Engineer: The site has a proline in a helix, just after a short isoleucine-tryptophan loop. It belongs to our target, L-rhamnose mutarotase from Blautia, and the binder is a nanobody.

Target sequence: MKRFGEVIKVKPEKFEEYKKLHNEIWPSIVQKQKEANMQNFTIFYRDGYLFKYFEYVGDNYEEDMKKLAADEENKRWLTFTDPCQEPVETAGEQEWWAPMENIFHIL

Starting nanobody: EVQLVESGGGLVQPGGSLRLSCAASGRTKSTLSAGWFRQAPGKGRELVASILAEGDTTYYPDSVEGRFTISRDNAKRMVYLQMNSLRAEDTAVYYCAAVVKEDQNQIGLYWGQGTQVTVSS

The predicted pose of the binder on its target:
């Protein structure tokens, strides 16, 4: 099991739209995340930031993420959520969500 | 929990029509969205239609657009799939799926048992 934290900004004028998209999450997106071996996928909000947490329980993370990124339903979903977001200022050139360092975990 | 029961599957000739029904029971007051999926032998489940909770937004992949129509009757707690101009490649087990909001924004995905659709001469 691996634990991931990622951060992105949400545009203030799009935050209600962003919440509505997730309140009306597509069945296909829920299924695709499960097929990618993700669990406990959670998004928190504070002060214009979205904080994503999920756990990966598969055997090949890079292959599962590559398959998810190529999925047509997932790509279509992102055409609705991406316009609501913008990368944090410290994100790398190829990062949309910026990875956060895991600095502490207790069992 | 939500229980979903599909009906309306069967054998039909190419070019024919079928209407699938999905009856929801249990805790359905928080249903967010619904969809129909299909699975042919040896393949994964493929989305064929989805409808959002308020019934005003639908989606179809290219393979069925123009031929399939999803609809909802909230009073009867039903979701329907009208399938027209059926082809042999539409042969599959068809599953109803529903996304339900639980406590504290937890999302549950529920499936029916499936109904067989066979398109054959």
């Amino acid at each position: 099991m691996k634990r991931f934290g990622e951060v992105i900004k949400v545009k203030p004028e799009k935050f209600e739209e962003y919440k509505k998209l997730h309140n009306e999450i597509w069945p296909s997106i829920v299924q695709k995340q499960k097929e990618a071996n993700m669990q406990n996928f959670t998004i928190f909000y504070r002060d214009g930031y979205l904080f994503k947490y999920f756990e990966y329980v598969g055997d090949n993370y890079e292959e599962d993420m590559k398959k998810l990124a190529a999925d047509e339903e997932n790509k279509r979903w992102l055409t609705f959520t991406d316009p609501c977001q913008e990368p944090v200022e410290t994100a790398g050139e190829q990062e949309w969500w910026a990875p956060m360092e895991n600095i502490f975990h207790i069992l | 929990e939500v229980q979903l029961v599909e009906s309306g599957g069967g054998l039909v000739q190419p070019g024919g029509s079928l209407r699938l029904s999905c009856a929801a029971s249990g805790r359905t007051k928080s249903t967010l969205s619904a969809g129909w999926f299909r699975q042919a032998p040896g393949k994964g489940r493929e989305l064929v239609a989805s409808i959002l909770a308020e019934g005003d937004t639908t989606y179809y992949p290219d393979s069925v657009e123009g031929r399939f129509t999803i609809s909802r009757d909230n009073a009867k707690r039903m979701v329907y799939l009208q399938m027209n101009s059926l082809r042999a490649e539409d042969t599959a087990v068809y599953y109803c799926a529903a996304v339900v909001k639980e406590d504290q924004n937890q999302i549950g995905l529920y499936w029916g048992q499936g109904t067989q659709v066979t398109v054959s001469s």

Analyst: That is target Pro27. Numbering runs sequentially along each chain, without an antibody scheme. All structures and binding effects here are computed, not measured.

Engineer: The first round is p.Leu52Lys, in the binder's CDR2, where leucine rests against target Glu24. What's the likely effect?

Analyst: Likely a large loss in binding. No reliable pose emerges, so contacts can't explain it. The starting design remains the running best.

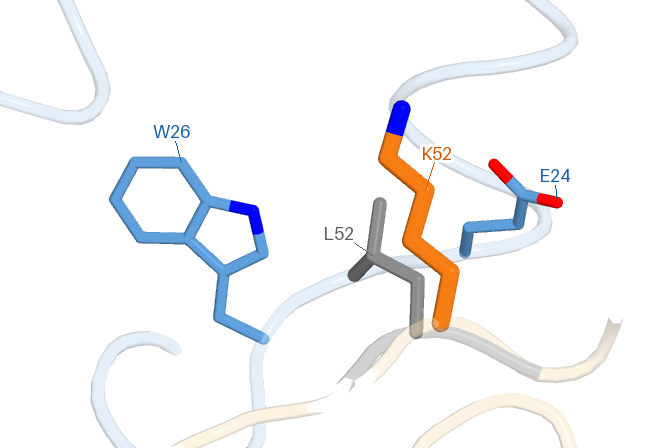
The p.Leu52Lys edit near target Glu24 and Trp26, with the old side chain gray, the new one orange and target residues blue. Dashes in these pictures mark polar contacts in a single prediction; the text counts only contacts that most of the models share.

Engineer: Binder Ser33, in CDR1, hydrogen-bonds to the target's Ile25 backbone and touches Pro27. Summarise the consequence of p.Ser33Ala.

Analyst: Reduced binding is predicted. Alanine still touches Pro27 but has no hydroxyl for the hydrogen bond, which may be the cost. Elsewhere, binder Ser50 gains contact with Pro27, while binder Leu109 loses it and Leu47 leaves target Glu73.

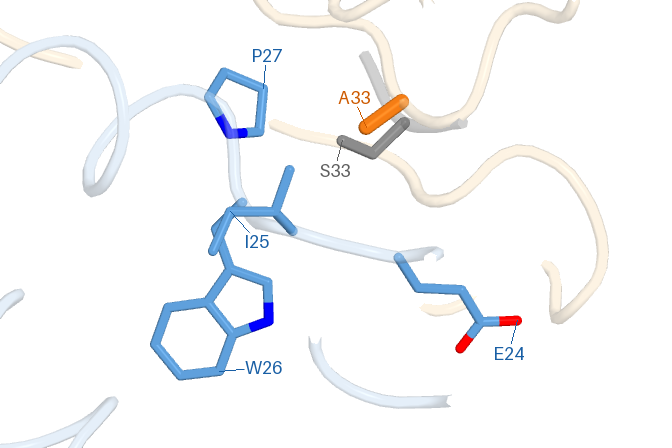
The p.Ser33Ala edit with target Glu24, Ile25, Trp26 and Pro27.

Engineer: With p.Ser33Phe replacing that same serine, is binding tightened or loosened?

Analyst: Greatly loosened, by the look of the prediction. There is no dependable pose. A ring probably doesn't fit where serine meets the target's backbone.

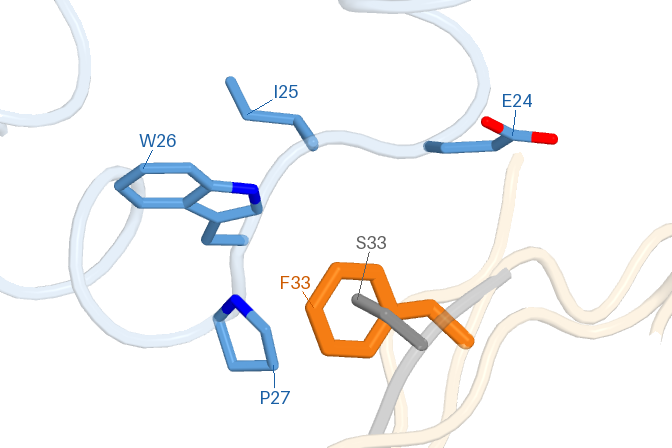
The p.Ser33Phe edit with target Glu24, Ile25, Trp26 and Pro27.

Engineer: Binder Ala97, at the base of CDR3, grazes target Pro27. Would dropping p.Ala97Tyr from the panel mean missing a better binder?

Analyst: No, drop it; predicted binding declines sharply. The complex has no convincing arrangement, perhaps because tyrosine takes space the proline needs.

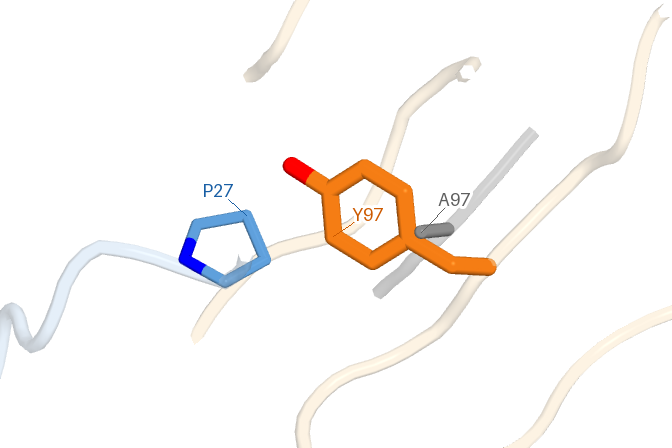
The p.Ala97Tyr edit with target Pro27.

Engineer: Binder Tyr59, in CDR2, hydrogen-bonds to target Glu73 and leans on Arg76. Does p.Tyr59Ile lose affinity?

Analyst: Yes, a loss is predicted. Isoleucine touches target Trp26 instead, and binder Glu54 settles against target Glu24. Neither seems to replace the tyrosine's reach to Glu73 and Arg76.

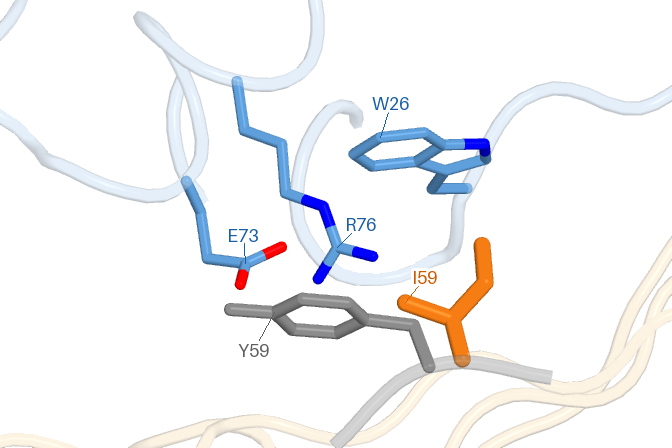
The p.Tyr59Ile edit with target Trp26, Glu73 and Arg76.

Engineer: Binder Gly35, at the end of CDR1, only brushes target Pro27. How's binding affected by p.Gly35Val?

Analyst: Very negatively, in the prediction, with no trustworthy pose. Having no side chain, glycine may leave a hollow for the proline that valine would obstruct.

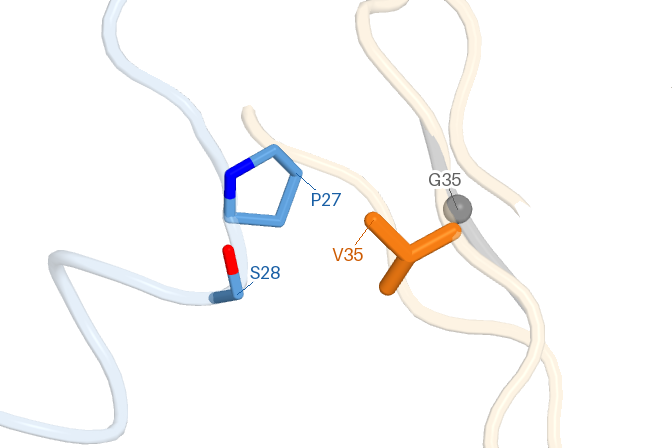
The p.Gly35Val edit with target Pro27 and Ser28.

Engineer: What's the likely effect of p.Tyr59Glu, on the tyrosine that meets target Glu73 and Arg76?

Analyst: Likely a loss in binding. Glutamate forms a salt bridge with Arg76 but puts negative charge beside Glu73. That repulsion and the missing ring plausibly outweigh the attraction.

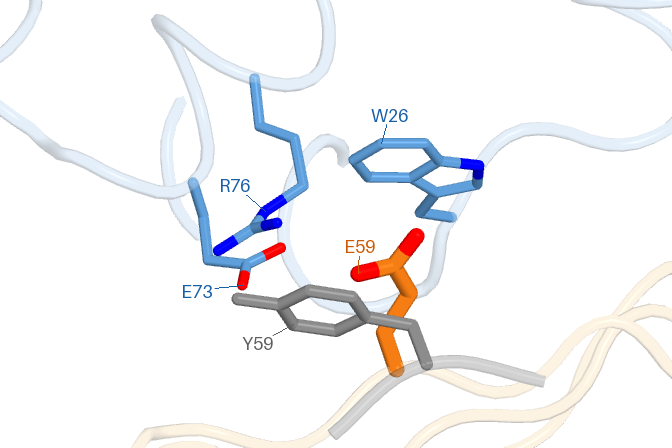
The p.Tyr59Glu edit with target Trp26, Glu73 and Arg76.

Engineer: Summarise the consequence of p.Gly35Leu, back at the glycine beside target Pro27.

Analyst: Greatly reduced binding is predicted, again without a reliable pose. Valine and leucine differ in shape yet fare alike, suggesting that bulk itself is the problem.

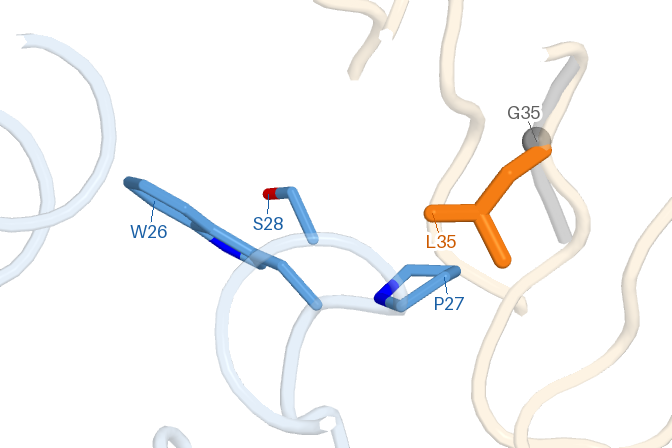
The p.Gly35Leu variant laid onto the earlier design's pose, with target Trp26, Pro27 and Ser28.

Engineer: With p.Tyr59Gln, at the contact with target Glu73 and Arg76, is binding tightened or loosened?

Analyst: Loosened, the prediction suggests. Glutamine lies against target Trp26 and engages neither former partner. Hydrophobic, acidic and neutral polar replacements all fall short, so the long, flat aromatic side chain probably matters.

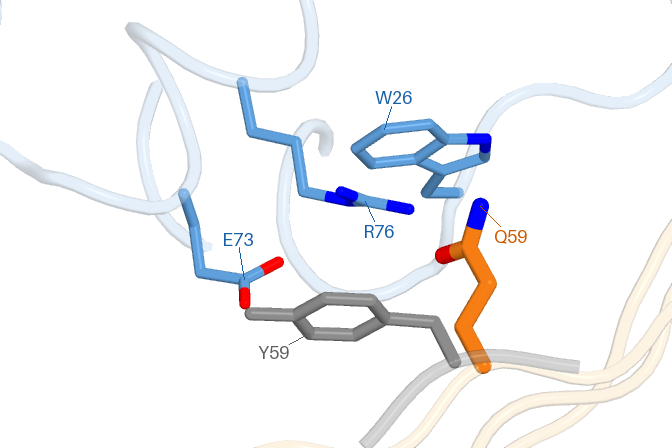
The p.Tyr59Gln edit with target Trp26, Glu73 and Arg76.

Engineer: Next is p.Leu52Tyr, at the leucine touching target Glu24. Would dropping it mean missing a better binder?

Analyst: No; binding is expected to decline. Tyrosine hydrogen-bonds to target Trp26 and Arg76 and lies against Trp26, but gives up Glu24. Leucine's fit may be worth more than those bonds, which must compete with water.

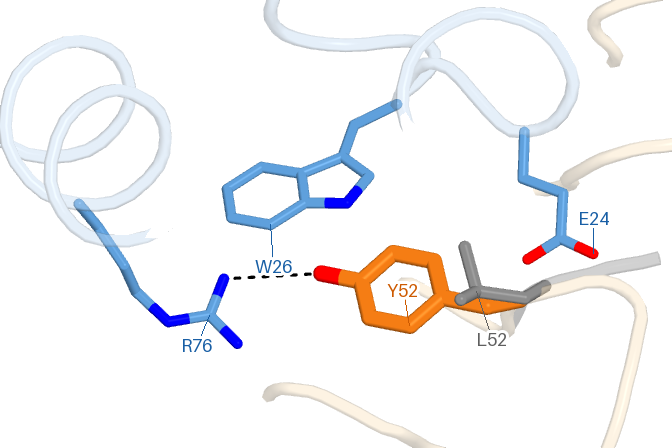
The p.Leu52Tyr edit with target Glu24, Trp26 and Arg76.

Engineer: Binder Leu109, in CDR3, covers target Pro27, Val30 and Gln31. Does p.Leu109Tyr lose affinity?

Analyst: Yes, predicted affinity falls. Tyrosine keeps those partners, reaches target Lys34, and hydrogen-bonds to Gln31 and the Pro27 backbone. Binder Glu54 and Lys101 also gain packing against target Glu24 and Asn23, respectively. However, binder Leu32 leaves Asn23, and Ser33 loses Ile25 and Pro27. The larger ring may shift how the binder sits, though the contacts don't settle the cause.

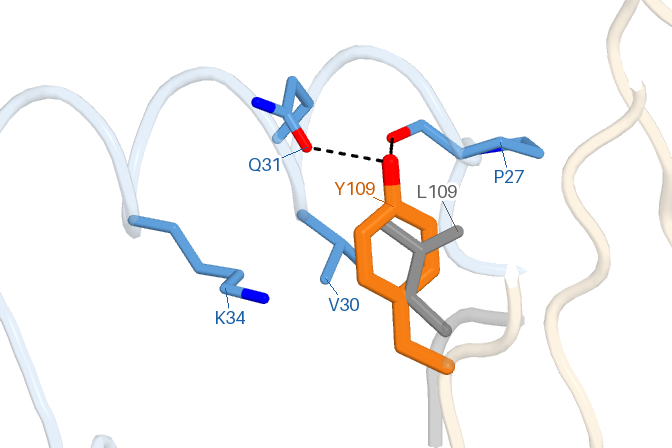
The p.Leu109Tyr edit with target Pro27, Val30, Gln31 and Lys34.

Engineer: Binder Glu54, in CDR2, sits near the like charge of target Glu24. How's binding affected by p.Glu54Tyr?

Analyst: It isn't, really, in the prediction. Tyrosine removes the charge but makes no lasting target contact, so the repulsion may have cost little. The starting design is still the running best.

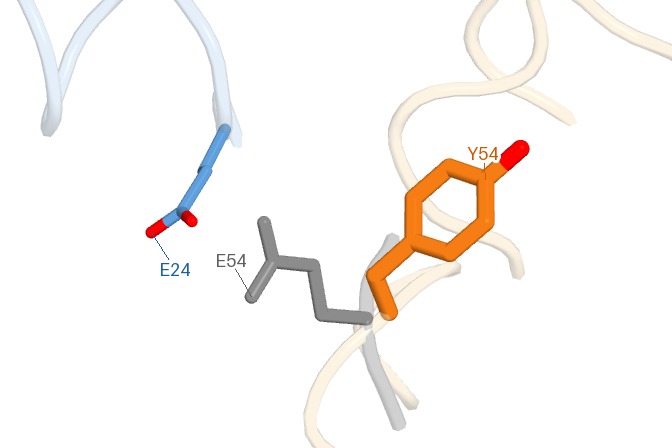
The p.Glu54Tyr edit with target Glu24.

Engineer: Binder Ile107, in CDR3, rests on target Ile25. What's the likely effect of p.Ile107Phe?

Analyst: Likely a large gain in binding, and it becomes the running best. Phenylalanine spans target Ile25 and Asn23, and binder Lys101 also presses against Asn23. The broad ring probably covers this patch more fully. Binder Leu32 and Ser33 lose the same contacts as with p.Leu109Tyr, so those losses alone don't decide an outcome.

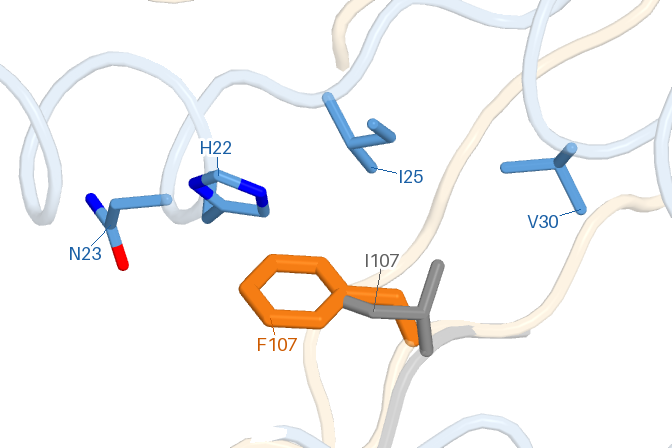
The p.Ile107Phe edit with target His22, Asn23, Ile25 and Val30.

Engineer: With Phe107 carried forward, binder Leu32 in CDR1 has no consistent target contact. Summarise the consequence of p.Leu32Val.

Analyst: Enhanced binding is predicted, making this the running best. Valine touches target Glu24, as does binder Leu52 once more, and Ser33 regains Pro27 and its hydrogen bond to Ile25. Binder Glu54 loses a backbone hydrogen bond to Glu24. The shorter side chain may let CDR1 settle closer.

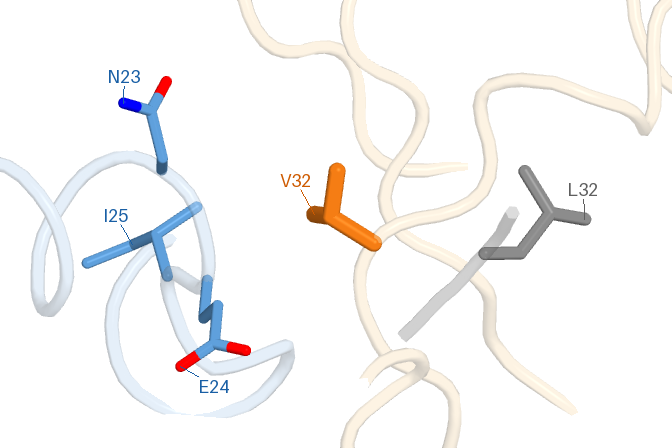
The p.Leu32Val edit with target Asn23, Glu24 and Ile25.

Engineer: Now p.Leu52Lys returns, with Val32 and Phe107 in place and the leucine against target Glu24. Tightened or loosened?

Analyst: Loosened, going by the prediction. This time there is a pose, with lysine lying against Glu24 and forming a salt bridge. Stripping water from those charges may cost more than pairing them returns. Leucine stays.

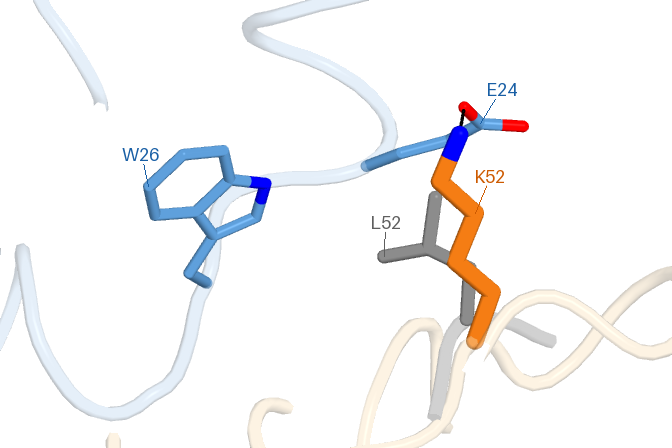
The p.Leu52Lys edit with target Glu24 and Trp26.

Engineer: Binder Glu54 is still near the negative charge of target Glu24. Would dropping p.Glu54Ser mean missing a better binder?

Analyst: No, it is predicted to bind about the same. Serine hydrogen-bonds to Glu24 through both side chain and backbone, but such bonds may merely replace ones to water. The running best is unchanged.

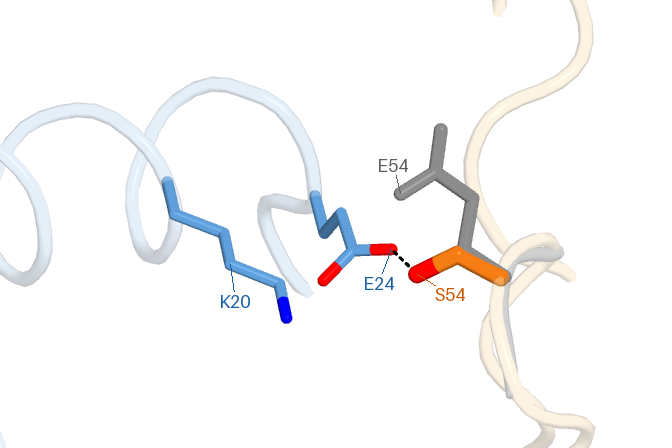
The p.Glu54Ser edit with target Lys20 and Glu24.

Engineer: Which design is best overall?

Analyst: The one with p.Leu32Val+p.Ile107Phe, predicted to bind far better than the start, with a confidently modelled interface.

Final nanobody: EVQLVESGGGLVQPGGSLRLSCAASGRTKSTVSAGWFRQAPGKGRELVASILAEGDTTYYPDSVEGRFTISRDNAKRMVYLQMNSLRAEDTAVYYCAAVVKEDQNQFGLYWGQGTQVTVSS

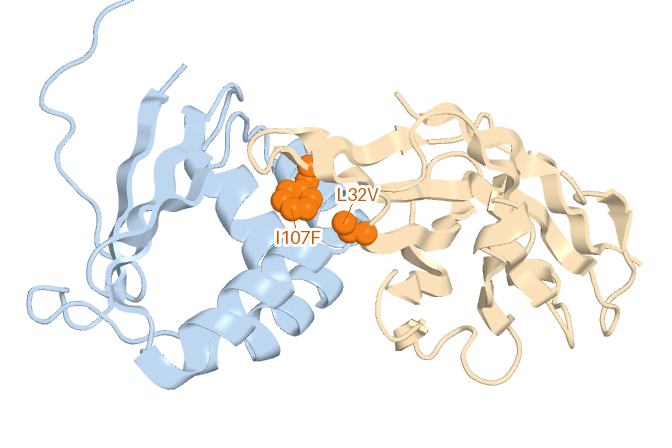
The whole final complex, target pale blue and binder pale orange, with side chains that differ from the start as orange spheres.

Engineer: So what does this target want from a binder?

Analyst: The predictions favor a close fit around target Pro27, made by binder Ser33, Phe37, Val99 and Leu109. Ser33 offers a small hydroxyl to the target's Ile25 backbone, and binder Gly35 and Ala97 appear to need to stay small. Binder Leu47, Lys101 and Trp111 also meet the target, at Glu73, Asn23 and Gln31 respectively, though they are never varied, nor are Phe37 and Val99.

On the binder, the predictions also favor an aromatic ring at 107 over target Asn23 and Ile25, and compact hydrophobic residues, Val32 and Leu52, against target Glu24. They prefer tyrosine at 59 beside target Arg76, although its hydrogen bond to Glu73 is absent from the final model. Binder position 54 tolerates both replacements tried. They argue against bulk at binder positions 33, 35 and 97, and against trading Leu52, Tyr59 or Leu109 for a side chain merely because it offers a salt bridge or extra hydrogen bonds.